Biochemist: Which surface of the target does this binder cover? The target is a DUF2188 domain-containing protein from Actinomycetes, possibly just one domain of it: MTWYWRFLDPDGELMKDDDGGPAGRGVEFPTQSDAESWIGEHWRHLAESGVDSVILYEDERQVYGPMSLQPPE

The starting design is a 93-residue minibinder: NEEEGEEEAEEKELREIVENPIFLNFLRLLETIKSKEEVEKRISTLVNMIKKLASSKKVKELAKEELIKAVKKYKKPDVDVDVEKVINEKFNQ

Predicted structure:
């Protein structure tokens, strides 16, 4: 079971790295808690890099998202 | 007032923690949780976020108090969790 994030730009498009694969493809977590701790620590850097929202996956299952990196209120 | 300037910096840091969009989204997810075990897991995640983000013991204590209030607000009322006890225990680990 592998947990990871996928990143969407302001247009809702999947962000890609230089190789054409999904941005963040090499960053994986063994548990949901680890993935959630990581995003809470790094969200500002991601937002500054152009990430508008994030989706959490477990293997091929979308667990939740898109979750906006802008304040909901 | 030198103490007044320090309090403003602490309030700014506190707001940056509790207004963090990830923190807020994880709080809202509590509205959907029906099991005591899952509520406690979400609390652990939120506590760990505060521990990593707060730069001082004072800000950590302030954020803890805000977390207690927020969990009581968002948690389903029929899920029987002693919010203050669980949060205090997680902070002391």
């Amino acid at each position: 079971m592998t947990w990871y994030w996928r990143f969407l730009d302001p247009d809702g498009e999947l962000m890609k790295d230089d190789d054409g694969g999904p941005a963040g493809r090499g960053v994986e977590f063994p548990t949901q808690s680890d993935a959630e701790s990581w995003i809470g620590e790094h969200w500002r850097h991601l937002a500054e890099s152009g990430v508008d929202s994030v989706i959490l996956y477990e293997d091929e299952r979308q667990v939740y998202g898109p979750m906006s990196l802008q304040p909901p209120e | 007032n030198e103490e007044e300037g320090e309090e403003e910096a602490e309030e700014k840091e506190l707001r940056e923690i509790v207004e963090n969009p990830i923190f807020l989204n994880f709080l809202r997810l509590l509205e959907t949780i029906k099991s005591k075990e899952e509520v406690e897991k979400r609390i652990s995640t939120l506590v760990n976020m505060i521990k990593k983000l707060a730069s001082s013991k004072k800000v950590k204590e302030l954020a803890k108090e805000e977390l207690i209030k927020a969990v009581k607000k968002y948690k389903k009322p029929d899920v029987d969790v002693d919010v203050e006890k669980v949060i205090n225990e997680k902070f002391n680990q």

Structural biologist: It covers one face of a target helix, including E36, I39, G40, E41 and W43, plus the strand residue Y64 and the loop beyond it, out to P72. Binder P21, I22, L24, N25, F26 and L29 reach this surface from the second helix, and R42, T45 and K52 from the third. All structures and binding changes here are computed, not measured.

Biochemist: Call the best design at each point the template. For binding, is the E16->D variant an upgrade or a downgrade?

Structural biologist: Neither; a predicted sideways move. Position 16, in the binder's first helix, makes no lasting target contact with either acid. The template stays.

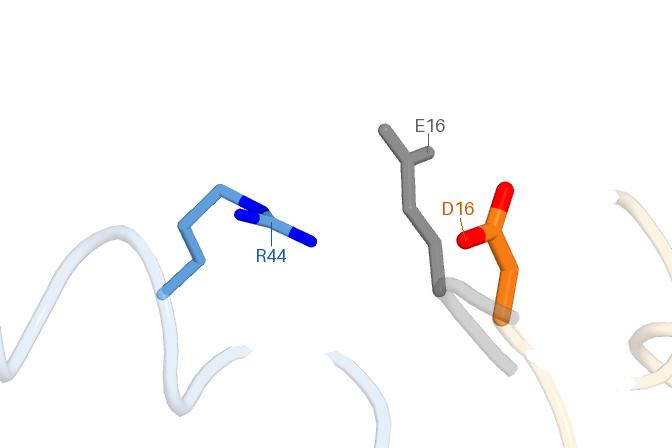
E16->D near target R44, with the old side chain gray, the new one orange and target residues blue. Each close-up shows one of several predicted models, with close polar atoms joined by dashes; the discussion ignores those that don't recur across predictions.

Biochemist: Can the variant with I22->S, F26->H and R42->L out-bind the template?

Structural biologist: No, it is predicted to fall far short. In the template, I22 rests on target I39, G40, W43 and M67, F26 lies against target E36 and M67, and R42 forms a salt bridge with that same E36. The variant cannot be placed reliably. Losing two hydrophobic groups and a charge pair could explain that, but their shares are unknown.

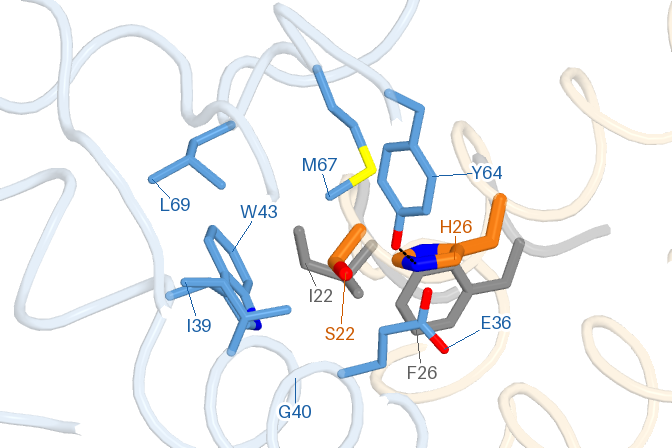
F26->H and I22->S beside target E36, I39, G40, W43 and M67.

Biochemist: Is combining R28->K, L29->G and K52->N bad news for binding?

Structural biologist: Yes, bad news in the prediction, with no dependable bound arrangement. Binder R28 has no stable contact to lose, but L29 touches target Y64 and K52 pairs with target E41. Glycine can also loosen a helix, though no single replacement can be blamed.

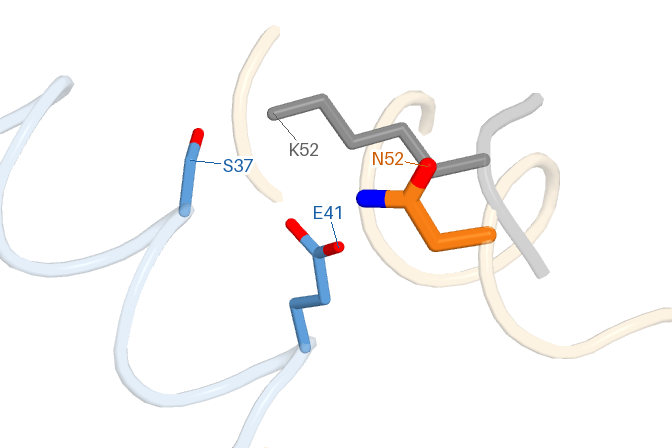
K52->N beside target S37 and E41.

Biochemist: Is the variant with E3->G, F26->L and K57->S an improvement?

Structural biologist: No, its computed binding is on par, so it is set aside. Binder positions 3 and 57 lie outside the interface. L26 keeps phenylalanine's contact with target E36 and meets target Y64 instead of M67, suggesting that an aromatic ring is optional. Some contacts elsewhere lapse, including binder R42's salt bridge.

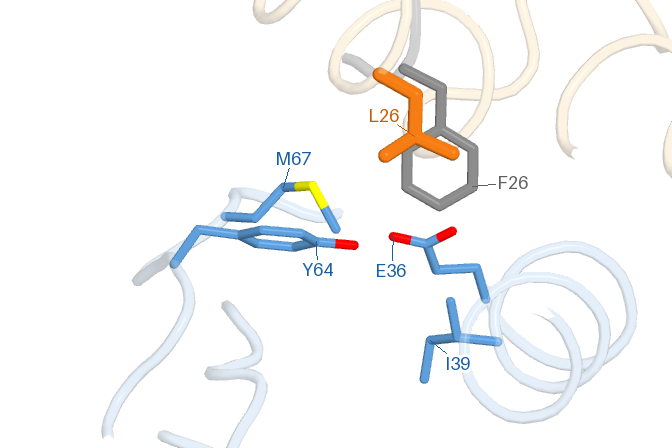
F26->L among target E36, I39, Y64 and M67.

Biochemist: Does F26->H alone show enhanced affinity?

Structural biologist: No, predicted affinity is diminished, and the binder's placement becomes uncertain. Histidine keeps a ring but is more polar, so it probably substitutes poorly for phenylalanine against target M67 and the carbon stem of E36.

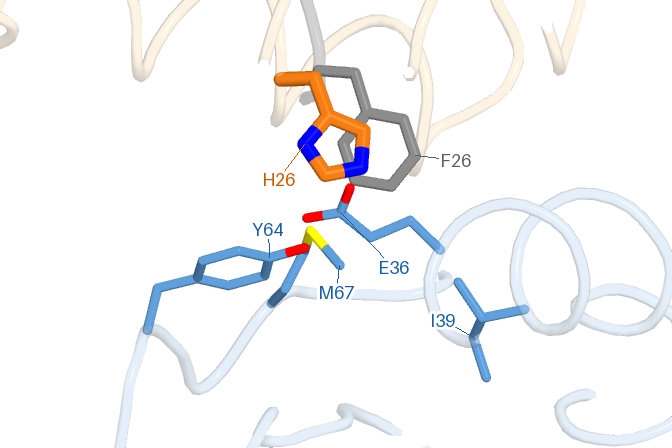
F26->H with target E36, I39, Y64 and M67.

Biochemist: True or false: R42->Y changes binding very little.

Structural biologist: False; modelled binding deteriorates. No trustworthy pose emerges to show where tyrosine goes, but a neutral ring cannot reproduce arginine's salt bridge to target E36, which is a plausible cause.

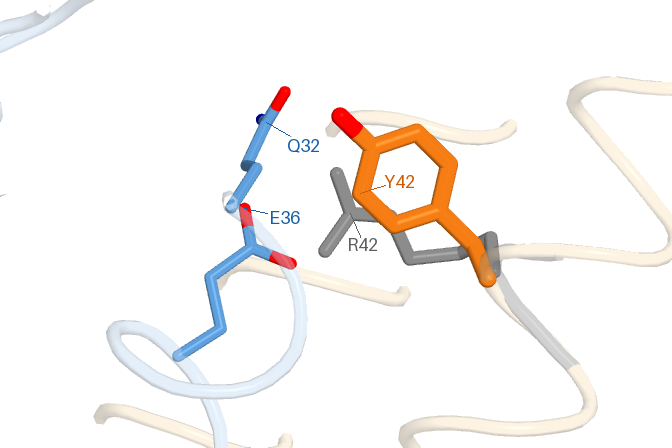
R42->Y laid onto the earlier design's pose, near target Q32 and E36.

Biochemist: Is the T45->N variant an upgrade or a downgrade?

Structural biologist: A large predicted upgrade, and it becomes the template. Threonine, in the binder's third helix, only leans on target E36. Asparagine hydrogen-bonds to that residue and also rests against target S33, so its amide seems better placed for this polar patch. Meanwhile binder F26 gains contact with target Y64, and binder N20 lets go of target W43.

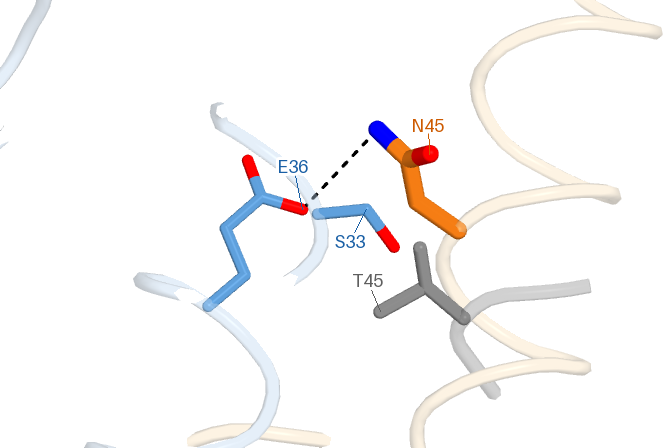
T45->N beside target S33 and E36.

Biochemist: Can the F26->Q variant out-bind this new template?

Structural biologist: No, it falls far short in the prediction and finds no convincing pose. Phenylalanine now sits among target E36, Y64 and M67, and a flexible polar amide is probably a poor filling for that largely nonpolar space.

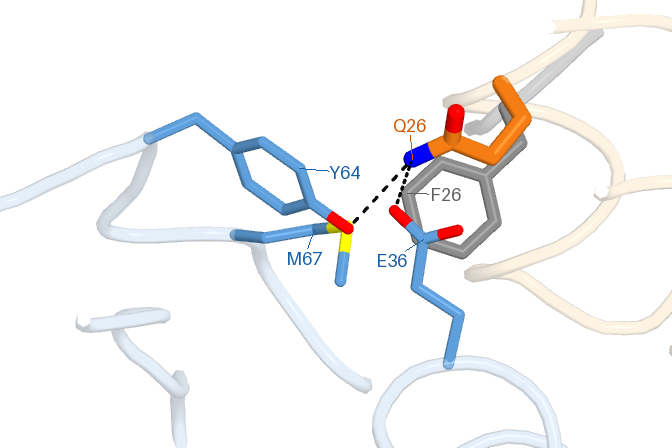
F26->Q with target E36, Y64 and M67.

Biochemist: Is F26->R bad news for binding?

Structural biologist: Yes, it is predicted to be very bad news. Arginine forms a salt bridge with target E36 but gives up the packing against target Y64 and M67. The binder shifts: its E16 pairs with target R44, its R42 loses target E36, and its I22 moves off target G40 and W43. New charge pairs apparently cannot repay the lost hydrophobic fit.

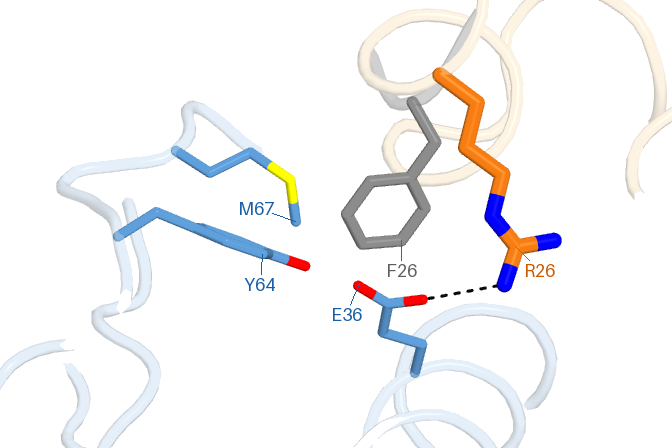
F26->R with target E36, Y64 and M67.

Biochemist: Is the I22->P variant an improvement over the template?

Structural biologist: Yes, a predicted improvement, and it is carried forward. Proline keeps isoleucine's contacts with target I39, G40, W43 and M67 and adds L69, while binder F26 gains target I39. Position 22 is in the first turn of its helix, where proline is usually tolerated, and the compact, rigid ring may fit this patch more closely.

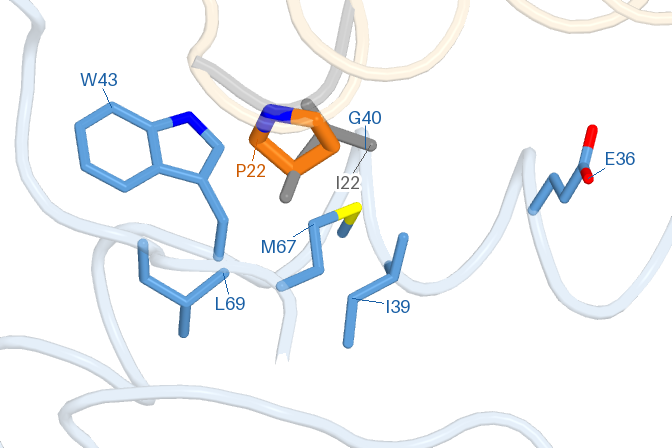
I22->P against target I39, G40, W43, M67 and L69.

Biochemist: Does the N25->F variant show enhanced affinity?

Structural biologist: No, expected affinity is comparable, and the template keeps N25. Asparagine touches target M67 and hydrogen-bonds to the backbone of target S68. Phenylalanine retains the first contact and trades the bond for packing against target Y64, seemingly an even exchange.

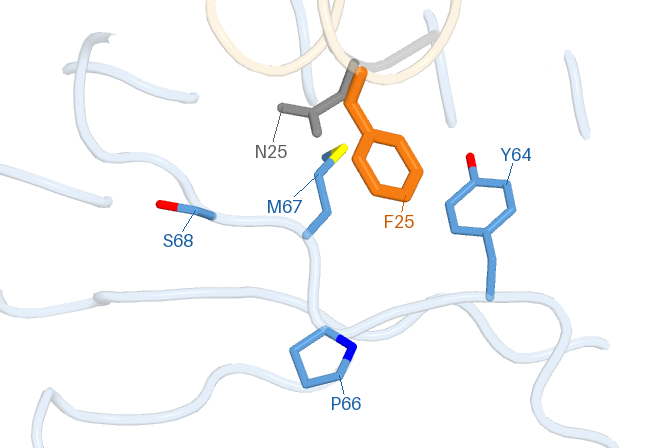
N25->F near target Y64, P66, M67 and S68.

Biochemist: True or false: together, L24->A, L29->F and K52->Q change binding very little.

Structural biologist: False; computed binding deteriorates sharply, leaving no reliable pose. In the template, L24 lies on target P72, L29 grazes target Y64, and K52 pairs with target E41. Lost packing, added bulk and lost charge could each contribute.

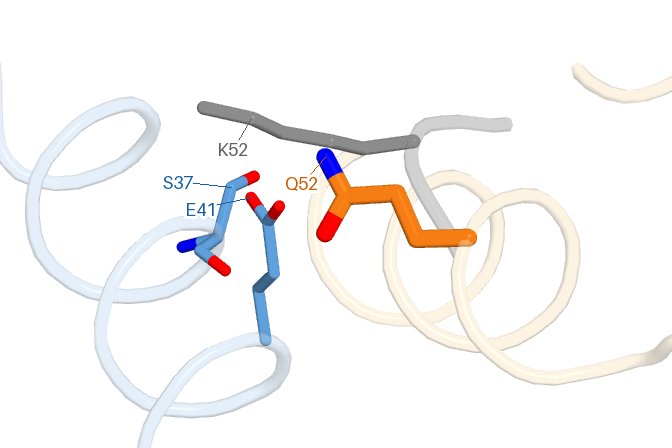
K52->Q beside target S37 and E41.

Biochemist: Is the variant with E16->M, P22->D and L53->I an upgrade or a downgrade?

Structural biologist: A large predicted downgrade, with no clear way of docking. Binder E16 only brushes target R44, and L53 rests on target E41. My suspect is aspartate, which puts a charge where proline covers target I39, W43, M67 and L69, but this variant does not isolate it.

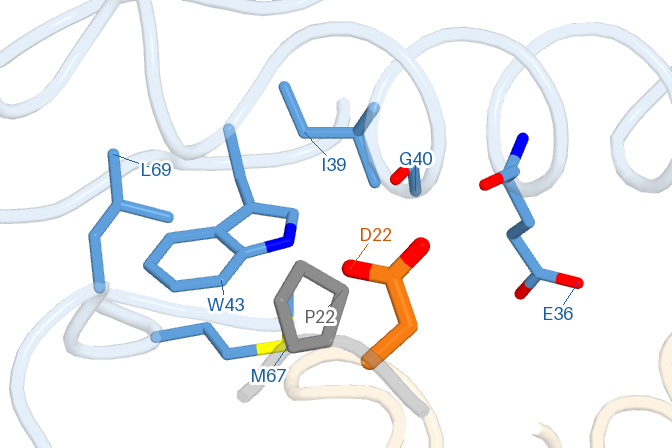
P22->D with target I39, G40, W43, M67 and L69.

Biochemist: Can the variant with N25->F, F26->L and E37->K out-bind the template?

Structural biologist: Yes, it is predicted to, and all three replacements enter the template. Binder F25 again trades its backbone hydrogen bond for target Y64. L26 keeps target E36, Y64 and M67 while giving up W5 and I39. Binder position 37 stays clear of the target, and K52 loses its salt bridge. Since N25->F alone ties, a smaller neighbour may help the new ring settle, though a charge effect from E37->K is also possible.

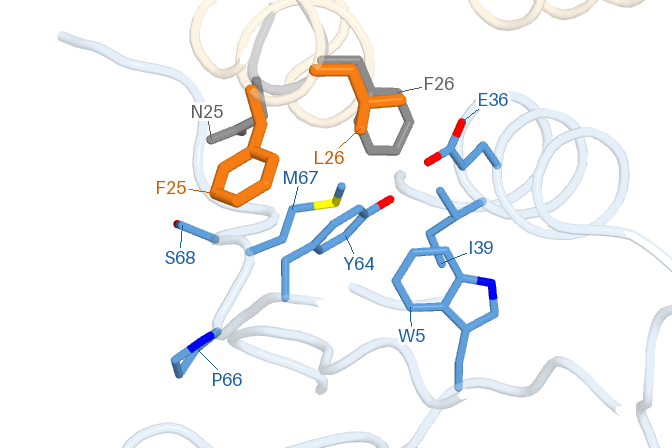
F26->L and N25->F among target W5, E36, I39, Y64, M67 and S68.

Biochemist: Is combining G5->S, E6->K and A9->L bad news for binding?

Structural biologist: No, the prediction is neither good nor bad, and none is kept. All three sit in the binder's first helix, out of contact before and after. Binder K52 regains its salt bridge and L53 meets target G40, without evident benefit.

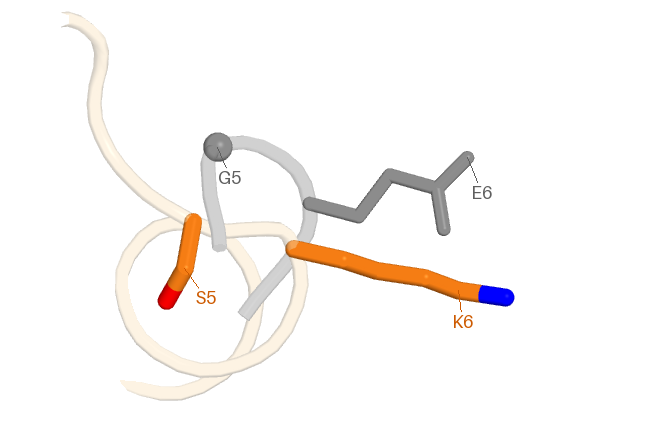
G5->S and E6->K, with no target residue close enough to be drawn.

Biochemist: Is the P22->I variant an improvement?

Structural biologist: No, it is a predicted step backward. Isoleucine still covers target I39, G40, W43 and M67 but misses L69, and binder L26 slips off target M67. The preference for proline thus holds with different neighbours.

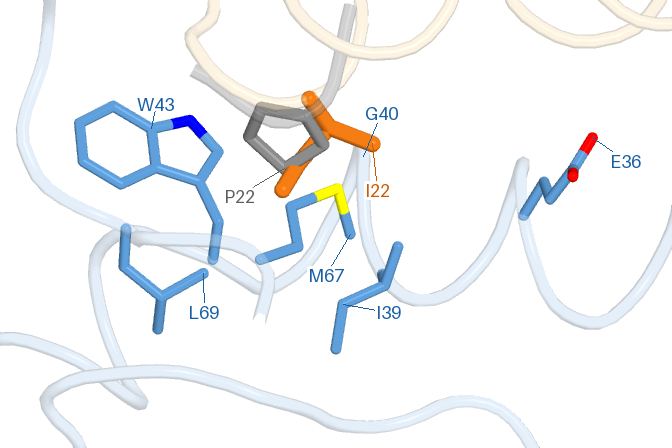
P22->I against target I39, G40, W43, M67 and L69.

Biochemist: Does the L53->H variant show enhanced affinity?

Structural biologist: No, modelled affinity is greatly diminished. Both side chains rest on target E41, so that contact does not explain it. Elsewhere, binder N20 and N48 lose hydrogen bonds to target G40 and S33, respectively, and P22 leaves target L69. Histidine may disturb how the third helix seats, even though binder N20 and K52 pick up other contacts.

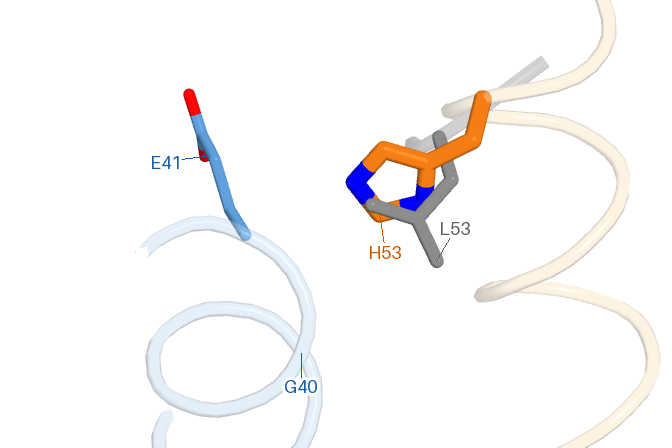
L53->H beside target G40 and E41.

Biochemist: True or false: L24->R, M49->N and K52->R together change binding very little.

Structural biologist: False; predicted binding deteriorates greatly. Binder R24 keeps target P72 and adds hydrogen bonds to the target backbone at S68 and Q70. However, position 49 loses methionine's packing on target E36 and G40, and position 52 loses target S37. The binder shifts, pulling P22 off target I39 and M67. Gains at the edge appear not to cover losses at the centre, whichever replacement drives them.

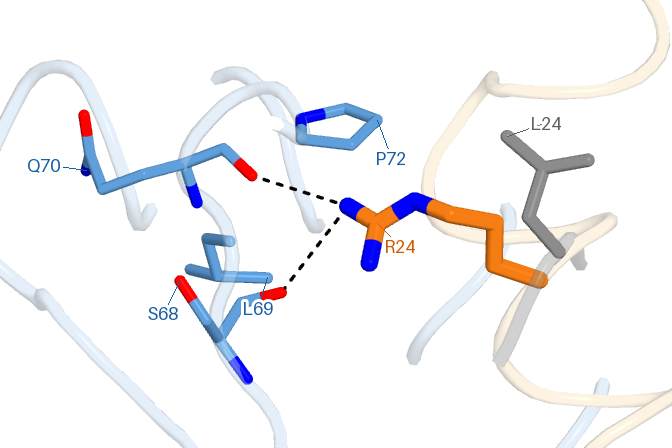
L24->R along target S68, L69, Q70 and P72.

Biochemist: Is the R42->N variant an upgrade or a downgrade?

Structural biologist: A large predicted downgrade. Short, neutral asparagine loses the salt bridge to target E36 and finds no other partner, while binder L26 loses target M67. Together with the tyrosine result, this suggests that arginine's reach and charge matter. The bridge may not be the whole story, since it lapses in the earlier F26->L combination that ties.

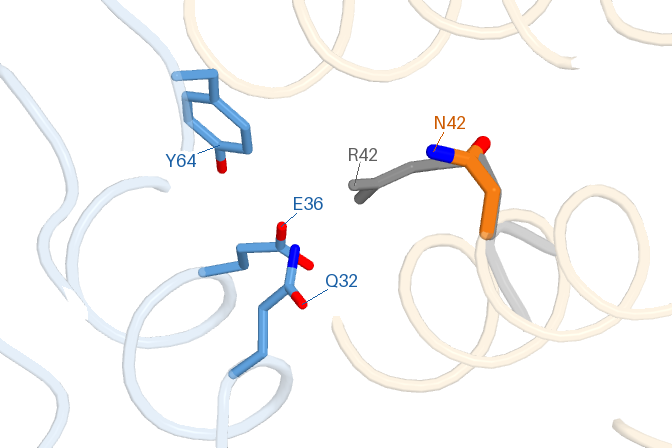
R42->N near target Q32, E36 and Y64.

Biochemist: Which design is best overall?

Structural biologist: The template carrying I22->P, N25->F, F26->L, E37->K and T45->N. It is predicted to bind far better than the start, and its interface is modelled with confidence: NEEEGEEEAEEKELREIVENPPFLFLLRLLETIKSKKEVEKRISNLVNMIKKLASSKKVKELAKEELIKAVKKYKKPDVDVDVEKVINEKFNQ

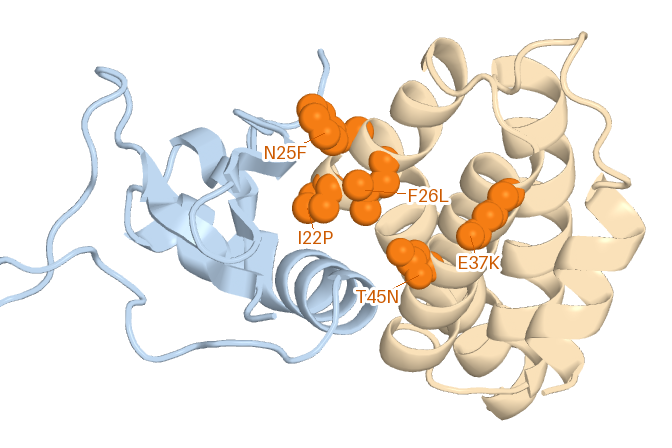
The final complex, with the target pale blue, the binder pale orange and side chains that differ from the start as orange spheres.

Biochemist: So what does this target want from a binder?

Structural biologist: The predictions favor a nonpolar face on the binder's second helix. That means proline at 22 against target I39, G40, W43, M67 and L69, and leucine or phenylalanine at 26 against target E36, Y64 and M67. Binder P21, L24, F25 and L29 extend that cover along the target's strand and loop.

On the third helix, they favor arginine at 42 and asparagine at 45 as partners for target E36, and leucine over histidine at 53. Binder N48 and M49 also contact the target helix, though neither is tested alone. Binder K52's salt bridge looks dispensable, yet every combination replacing that lysine fares worse.

They argue against polar or charged side chains at 26, probably also at 22, and against buying new salt bridges or hydrogen bonds at the cost of the central packing. Changes to the first helix away from the target offer little predicted gain.